Scientist: The target is a PadR family transcriptional regulator from Arthrobacter echini, possibly just one domain: MRTILRYVSDGAWPLQWIRACLELAVLGSVIEAPLHGYGIAQHLEGRGFGRLKGGSLYPVLARLENAGHVEAAWQQGDFGPSRKYYTITGAGRRYLTDGLTQWKALARALDPAEEL

The starting binder is a nanobody: QVQLVESGGGLAKPGGSLRLSCVATGTISNIVSEGWYRQAPGKDRELVAEIYVSGLKIYADSVKGRFTISRDDAKNAVYLQMSDLKSEDTAVYYCNINKLVYVGGKKQIKQYWGQGTRVTVSS

Modelled complex:
């Protein structure tokens, strides 16, 4: 008897969905205030996105930074090494707002009970 | 200018509890996080607990499950509830605020410190 392949994730949703929206999730984590990479990962874990490894999170942060959606703010390390924080930009806020609108529209389009 | 005043330190027995308080006055804007560090004799100052604007809390591994950080925004205060105290918790505890600032057109995170409150845990 073949064991049922259980979708086992420490996140609330399929990995493919999480990957597809991870840029928006990261932007959401820094909307109120800057956060460093570890803090972003912890914040997203607490919101149900599961435990994000550096190999998953760093490429997303790099893409967002290269696109001008976030920018670095460095903490001088009074005690220890310097720490990189990510701050959301005006373009990042617009990208997040537009992206959330599009995801809501996608959700409606998937629902056969919805008109338009 | 931000001023931070810690209180609540003192002498405790192993297994005991203390509650540290830190009240901030002055320019309290663009806060990124608030927290507690400690420095034992002959050691470097180390992070104990940090609370972010979003409500995210981060603890050092050595204090997880024993210490709780909290914030009262109306009083501009941050607290550290310390339970199950151990001798290795003996240190001067410093309140810390991190603020987003602009230096030469660049964003930076600047740290502000209180003067410290002494905690001694001994039998």
């Amino acid at each position: 008897m073949r064991t049922i392949l259980r979708y086992v994730s420490d996140g609330a949703w399929p990995l493919q969905w999480i990957r597809a929206c991870l840029e928006l999730a990261v932007l959401g984590s820094v909307i109120e205030a800057p956060l460093h990479g570890y803090g972003i990962a912890q914040h997203l874990e607490g919101r149900g996105f599961g435990r994000l490894k550096g190999g998953s999170l760093y490429p997303v942060l790099a893409r967002l930074e290269n696109a001008g959606h976030v920018e670095a703010a460095w903490q001088q390390g009074d005690f220890g090494p310097s720490r990189k924080y990510y701050t959301i930009t005006g373009a990042g806020r617009r990208y997040l707002t537009d992206g959330l609108t599009q995801w809501k529209a996608l959700a409606r389009a998937l629902d056969p009970a919805e008109e338009l | 200018q931000v001023q931070l005043v810690e209180s609540g330190g003192g002498l405790a027995k192993p297994g005991g509890s203390l509650r540290l308080s830190c009240v901030a006055t002055g320019t309290i804007s663009n806060i990124v996080s608030e927290g507690w560090y400690r420095q034992a004799p002959g050691k470097d100052r180390e992070l104990v607990a940090e609370i972010y604007v979003s409500g995210l809390k981060i603890y050092a591994d050595s204090v997880k499950g024993r210490f709780t950080i909290s914030r009262d925004d109306a009083k501009n205060a941050v607290y550290l509830q310390m339970s199950d105290l151990k001798s290795e918790d003996t240190a001067v505890y410093y309140c810390n605020i991190n603020k987003l600032v602009y230096v030469g057109g660049k964003k930076q995170i600047k740290q502000y410190w209180g003067q410290g409150t002494r905690v001694t845990v001994s039998s």

Where does it sit?

Colleague: Numbering each chain sequentially, CDR2 lies against the target's loop at Glu32 to His36 and the following helix, around Tyr38. CDR3 runs beside the target strand carrying Ala73 to Gln75, near Tyr85. All structures and binding effects here are computed estimates, untested by experiment.

Scientist: Take the mutant with Ile31Leu and Glu50Lys. Ile31 in CDR1 grazes target Ala33, while Glu50 in CDR2 just reaches target Arg83 and Tyr85.

Colleague: It ranks far worse, with no reliable binding arrangement. A lysine near Arg83 could be repelled, though neither mutation is tested alone.

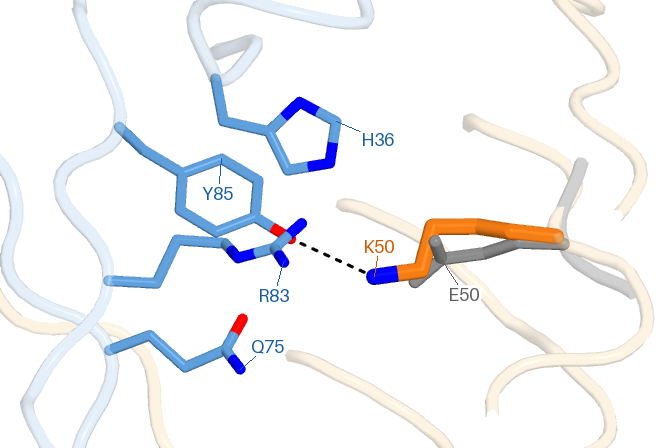
Glu50Lys near target His36, Arg83 and Tyr85, with the old side chain gray, the new one orange and target residues blue. These views use one predicted model apiece and draw its polar contacts as dashes; the text follows the consensus of the predictions, so the two can differ.

Scientist: What about Asn98Tyr with Lys107Glu in CDR3? Asn98 hydrogen-bonds to target Gln75. Lys107 contacts target Ala73, salt-bridges to Glu71 and hydrogen-bonds to Thr87.

Colleague: The predicted loss is large, and the binder's placement becomes uncertain. Glutamate would face a like charge, and tyrosine may be too bulky for the asparagine's spot.

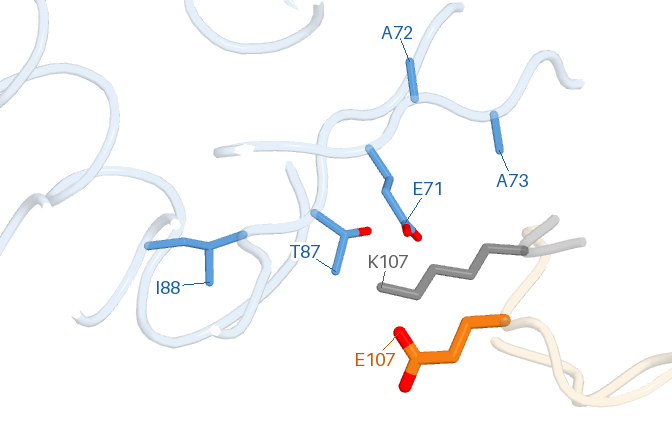
Lys107Glu beside target Glu71, Ala73 and Thr87.

Scientist: And Ser54Gly with Gln108Ile? Ser54 in CDR2 brushes target Glu32 and His43, and Gln108 in CDR3 brushes target Ala73 and Trp74.

Colleague: Computed binding hardly moves. Both replacements stay at the fringe, which probably explains it. The starting nanobody remains the working design.

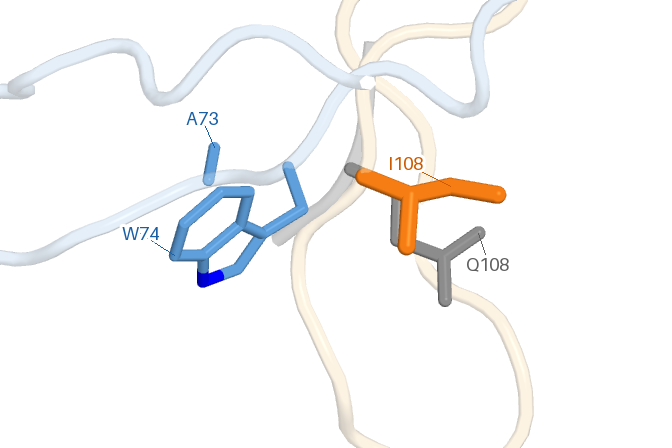
Gln108Ile near target Ala73 and Trp74.

Scientist: Suppose Gln108Trp comes with Ile109Leu. Unlike its peripheral neighbor, Ile109 lies against target Ala73, Trp74, Gln75 and Tyr85, with a backbone-to-backbone hydrogen bond to Trp74.

Colleague: Predicted binding is much weaker. Trp108 meets target Trp74, and Leu109 adds a backbone bond to Gln76, but it loses Ala73, and the binder's Val32 leaves target Tyr85. The new shapes may shift the binder off its seat.

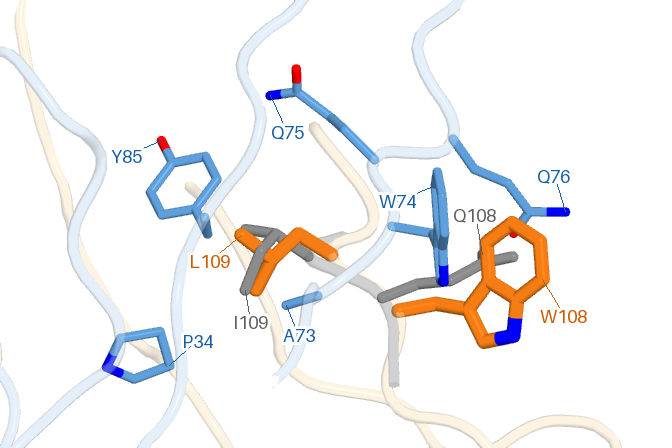
Ile109Leu and Gln108Trp by target Ala73 to Gln76 and Tyr85.

Scientist: How about Ile109Met at that strand position, with Leu100Met? Leu100 in CDR3 only skims target Pro34 and Ala73.

Colleague: That mutant ranks worse. Met100 reaches target Pro34, but Met109 gives up Ala73 and the backbone bond to Trp74. A long, flexible side chain may hold the strand pairing less well.

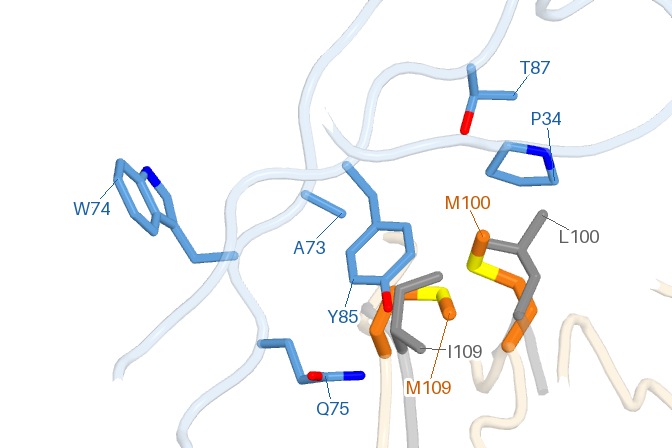
Ile109Met and Leu100Met among target Pro34, Ala73, Trp74 and Tyr85.

Scientist: Val32 in CDR1 rests on target Pro34 and Tyr85, and Gln111 in CDR3 on target Gln75. What do Val32Ile and Gln111His do?

Colleague: Computed binding goes down. Ile32 keeps Pro34 but loses Tyr85. His111 hydrogen-bonds to Gln75 while the binder's Asn98 stops doing so, which suggests a trade rather than an extra bond.

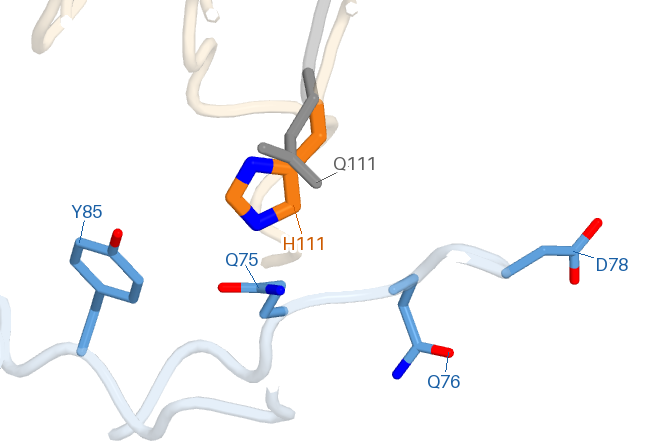
Gln111His near target Gln75, Gln76 and Asp78.

Scientist: Consider Val53Thr with Ile109Pro. Val53 in CDR2 touches target Ala33, and Ile109 pairs with target Trp74.

Colleague: The pair is expected to hurt badly, and no dependable complex emerges. Proline lacks the backbone NH used in strand pairing, a plausible cause, though the threonine may contribute.

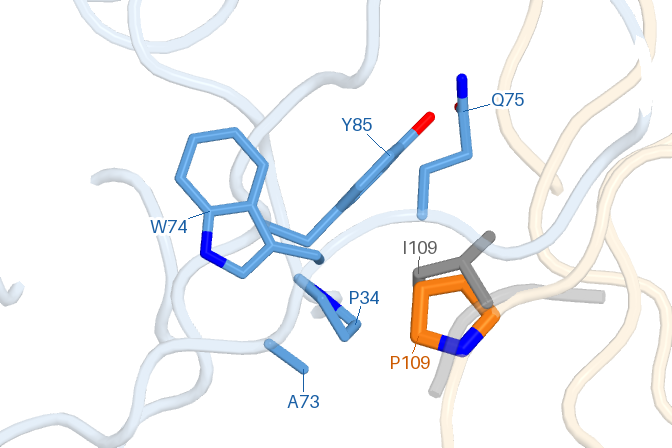
Ile109Pro beside target Ala73, Trp74, Gln75 and Tyr85.

Scientist: What if Lys107Asn replaces the salt bridge to target Glu71, and Gln111Arg changes the residue against target Gln75?

Colleague: It ranks about level. Asn107 hydrogen-bonds to Glu71, and Arg111 keeps Gln75 while bonding to the backbone of target Phe79. The salt bridge looks dispensable, unless the arginine compensates.

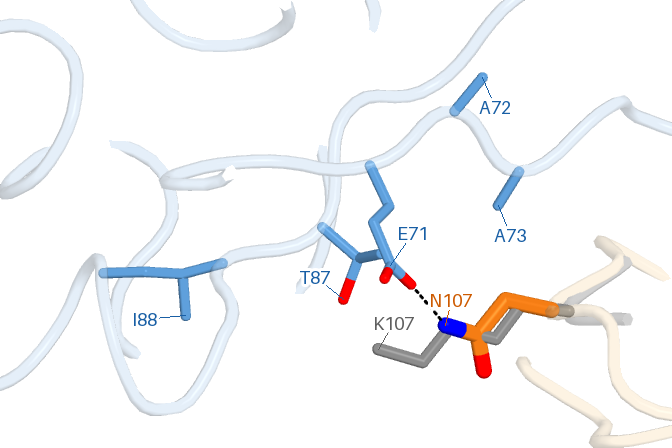
Lys107Asn near target Glu71, Ala73 and Thr87.

Scientist: Now Glu50Asp with Ile109Leu, at the residue just reaching target Arg83 and Tyr85 and the one along the strand?

Colleague: A large predicted loss, with no trustworthy placement. Aspartate keeps the charge but shortens the reach, which may matter. Leu109 also appears in an earlier poor mutant, so the blame is unclear.

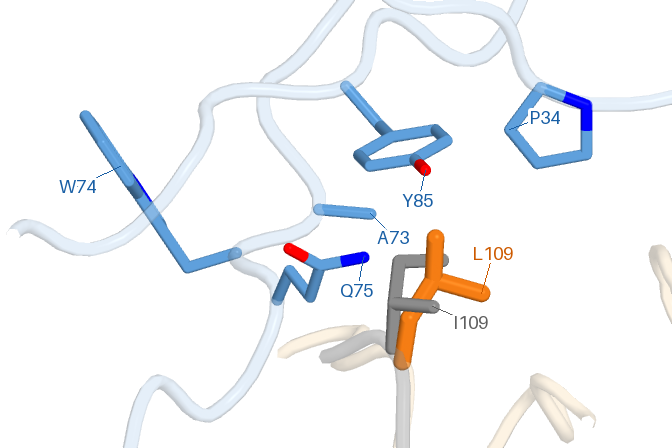
Ile109Leu against target Ala73, Trp74, Gln75 and Tyr85.

Scientist: And Gln108Ser with Gln111His? The first glutamine skims target Ala73 and Trp74, and the second lies on Gln75.

Colleague: Predicted binding is far weaker. Ser108 hydrogen-bonds to target Gln76 and the Trp74 backbone, and His111 to Gln75. But Asn98 again loses target Gln75, Val32 loses Tyr85 and Ile109 loses Ala73. The new bonds apparently cannot pay for that disruption.

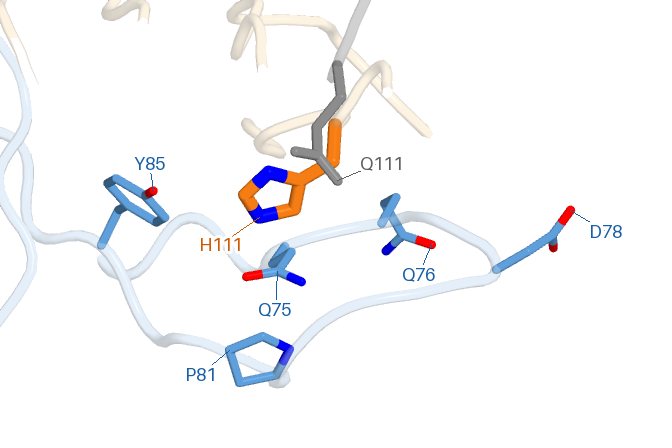
Gln111His beside target Gln75, Gln76 and Asp78.

Scientist: What of Ile31Phe with Ser54Gly? The old residues only graze the target, at Ala33 and at Glu32 and His43 respectively.

Colleague: The ranking is essentially unchanged. Phe31 finds no lasting contact and Gly54 stays marginal. Val32 loses target Tyr85 here too, so that loss alone need not be costly. The working design is still the original.

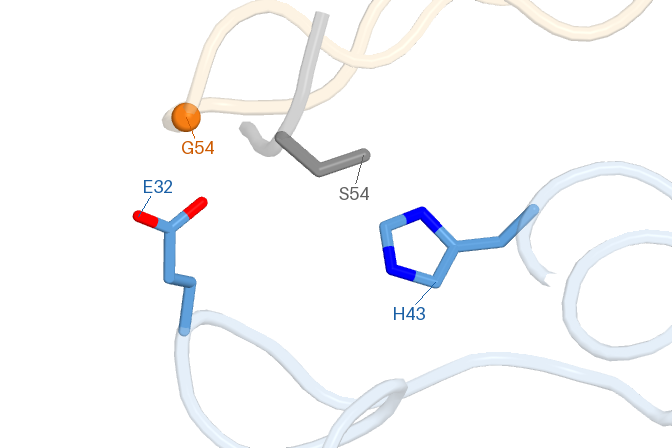
Ser54Gly near target Glu32 and His43.

Scientist: Tyr52 in CDR2 leans on target Leu35 and hydrogen-bonds to His36, while Leu100 skims target Pro34 and Ala73. How do Tyr52Phe and Leu100Met fare?

Colleague: Predicted binding is stronger, and both enter the working design. Phe52 nestles against target Leu35, His36 and Gly39, and Met100 against Ala73. The binder's Ser33 and Glu50 gain hydrogen bonds to target Tyr85, and Leu47 meets Tyr38. Dropping the hydroxyl may let the ring settle closer, though the credit cannot be divided.

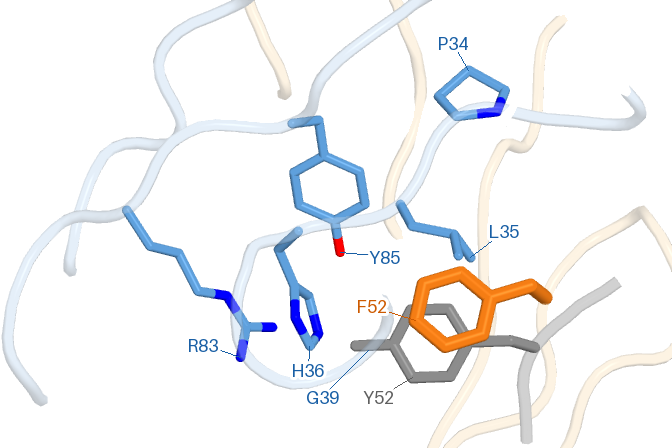
Tyr52Phe among target Leu35, His36 and Gly39.

Scientist: From there, what about Ile109Ser and Gln111Gly, trimming the side chains along the target strand and against Gln75?

Colleague: Computed binding holds about steady, so neither is kept. Gly111 scarcely reaches Gln75, but Ser109 retains the Trp74 backbone bond and Tyr85 contact, and bonds to the Gln75 backbone. The binder's Asn96 and Asn98 also bond to target Arg83. Backbone pairing may matter more than bulk here.

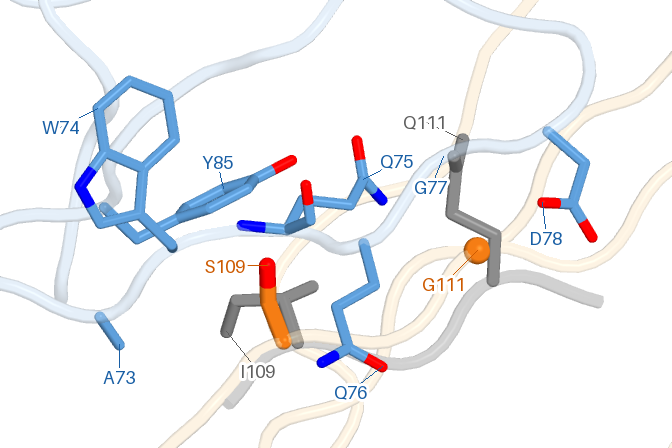
Ile109Ser and Gln111Gly along target Ala73 to Asp78 and Tyr85.

Scientist: Take Val32Leu with Ile109Val. Both old residues touch target Tyr85, with Val32 also on Pro34 and Ile109 along the strand.

Colleague: That is a predicted gain, and both are carried forward. Leu32 keeps Pro34 and Tyr85, while Val109 keeps Ala73, Gln75, Tyr85 and the Trp74 backbone bond. Valine suits strands, and one residue growing as the other shrinks may improve the fit, but the contacts change too little to say.

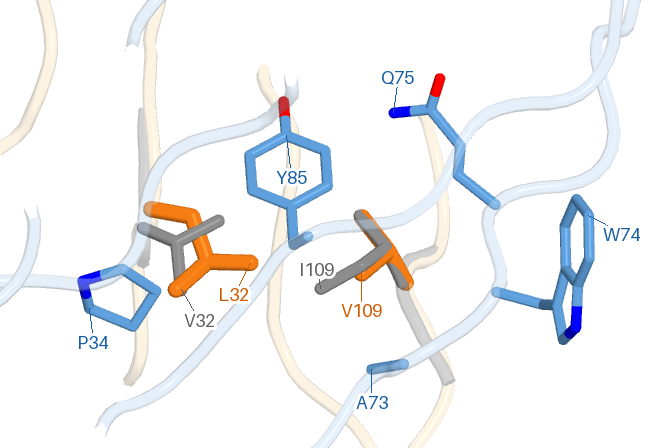
Ile109Val and Val32Leu around target Pro34, Ala73 and Tyr85.

Scientist: And Leu56Phe with Gln111Ser? Leu56 in CDR2 now lies on target Leu35 and His43. Gln111 touches target Gln75 and bonds to the Asp78 backbone.

Colleague: Computed binding goes up, so the working design takes both. Phe56 keeps the same partners, perhaps covering them more broadly. Ser111 hydrogen-bonds to Gln75, the binder's Asn98 gains a bond to target Tyr85, and Ser54 closes on Glu32. These seem to outweigh the lost bonds to Asp78.

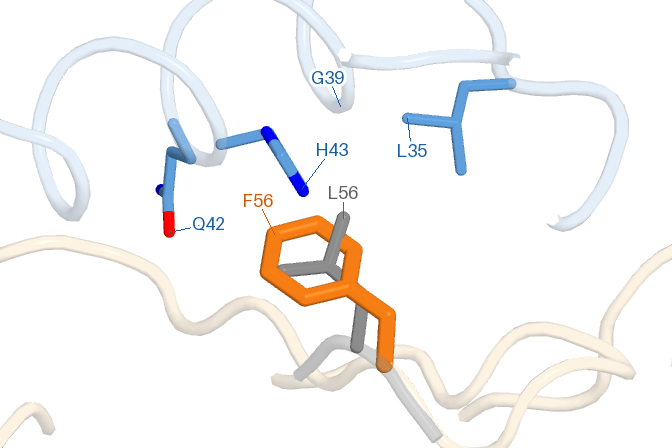
Leu56Phe beside target Leu35 and His43.

Scientist: What about Ile58Asn with Ser111Gln? Ile58 in CDR2 covers target Tyr38, Gly39 and Gln42, and Ser111 bonds to Gln75.

Colleague: It ranks far worse, with no convincing docked position. Earlier working designs carry Gln111, so suspicion falls mainly on asparagine, a polar group replacing a hydrophobic contact with the helix.

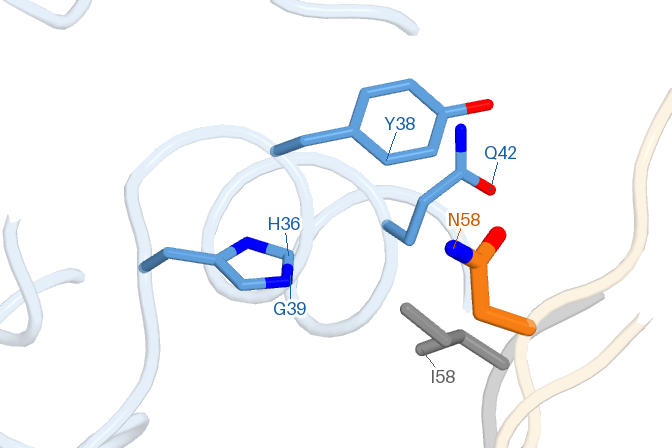
Ile58Asn near target Tyr38, Gly39 and Gln42.

Scientist: Which design comes out best?

Colleague: The one carrying Val32Leu, Tyr52Phe, Leu56Phe, Leu100Met, Ile109Val and Gln111Ser. It ranks far better than the start, with a confidently predicted interface: QVQLVESGGGLAKPGGSLRLSCVATGTISNILSEGWYRQAPGKDRELVAEIFVSGFKIYADSVKGRFTISRDDAKNAVYLQMSDLKSEDTAVYYCNINKMVYVGGKKQVKSYWGQGTRVTVSS

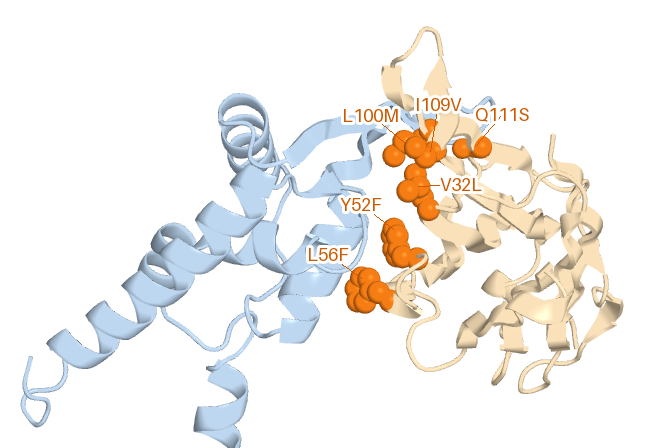
The whole final complex, with the target pale blue, the binder pale orange and side chains that differ from the start as orange spheres.

Scientist: So what does this target want from a binder?

Colleague: The predictions favor hydrophobic CDR2 side chains: Phe52 and Phe56 around target Leu35, and Ile58 against Tyr38. They favor Leu32 on target Pro34 and Tyr85, Met100 on Ala73, and a compact residue such as Val109 that preserves backbone pairing with Trp74.

Polar partners complete the interface, with Glu50 reaching target His36, Arg83 and Tyr85, and Asn98 and Ser111 sharing target Gln75. Binder positions 31 and 54 look more forgiving.

Since the mutations come in pairs, the warnings are tentative. The predictions argue against leucine, methionine or proline at binder position 109, histidine at 111 and asparagine at 58. They also disfavor shortening Glu50, putting a bulky ring at 98, or placing like charges opposite target Arg83 and Glu71.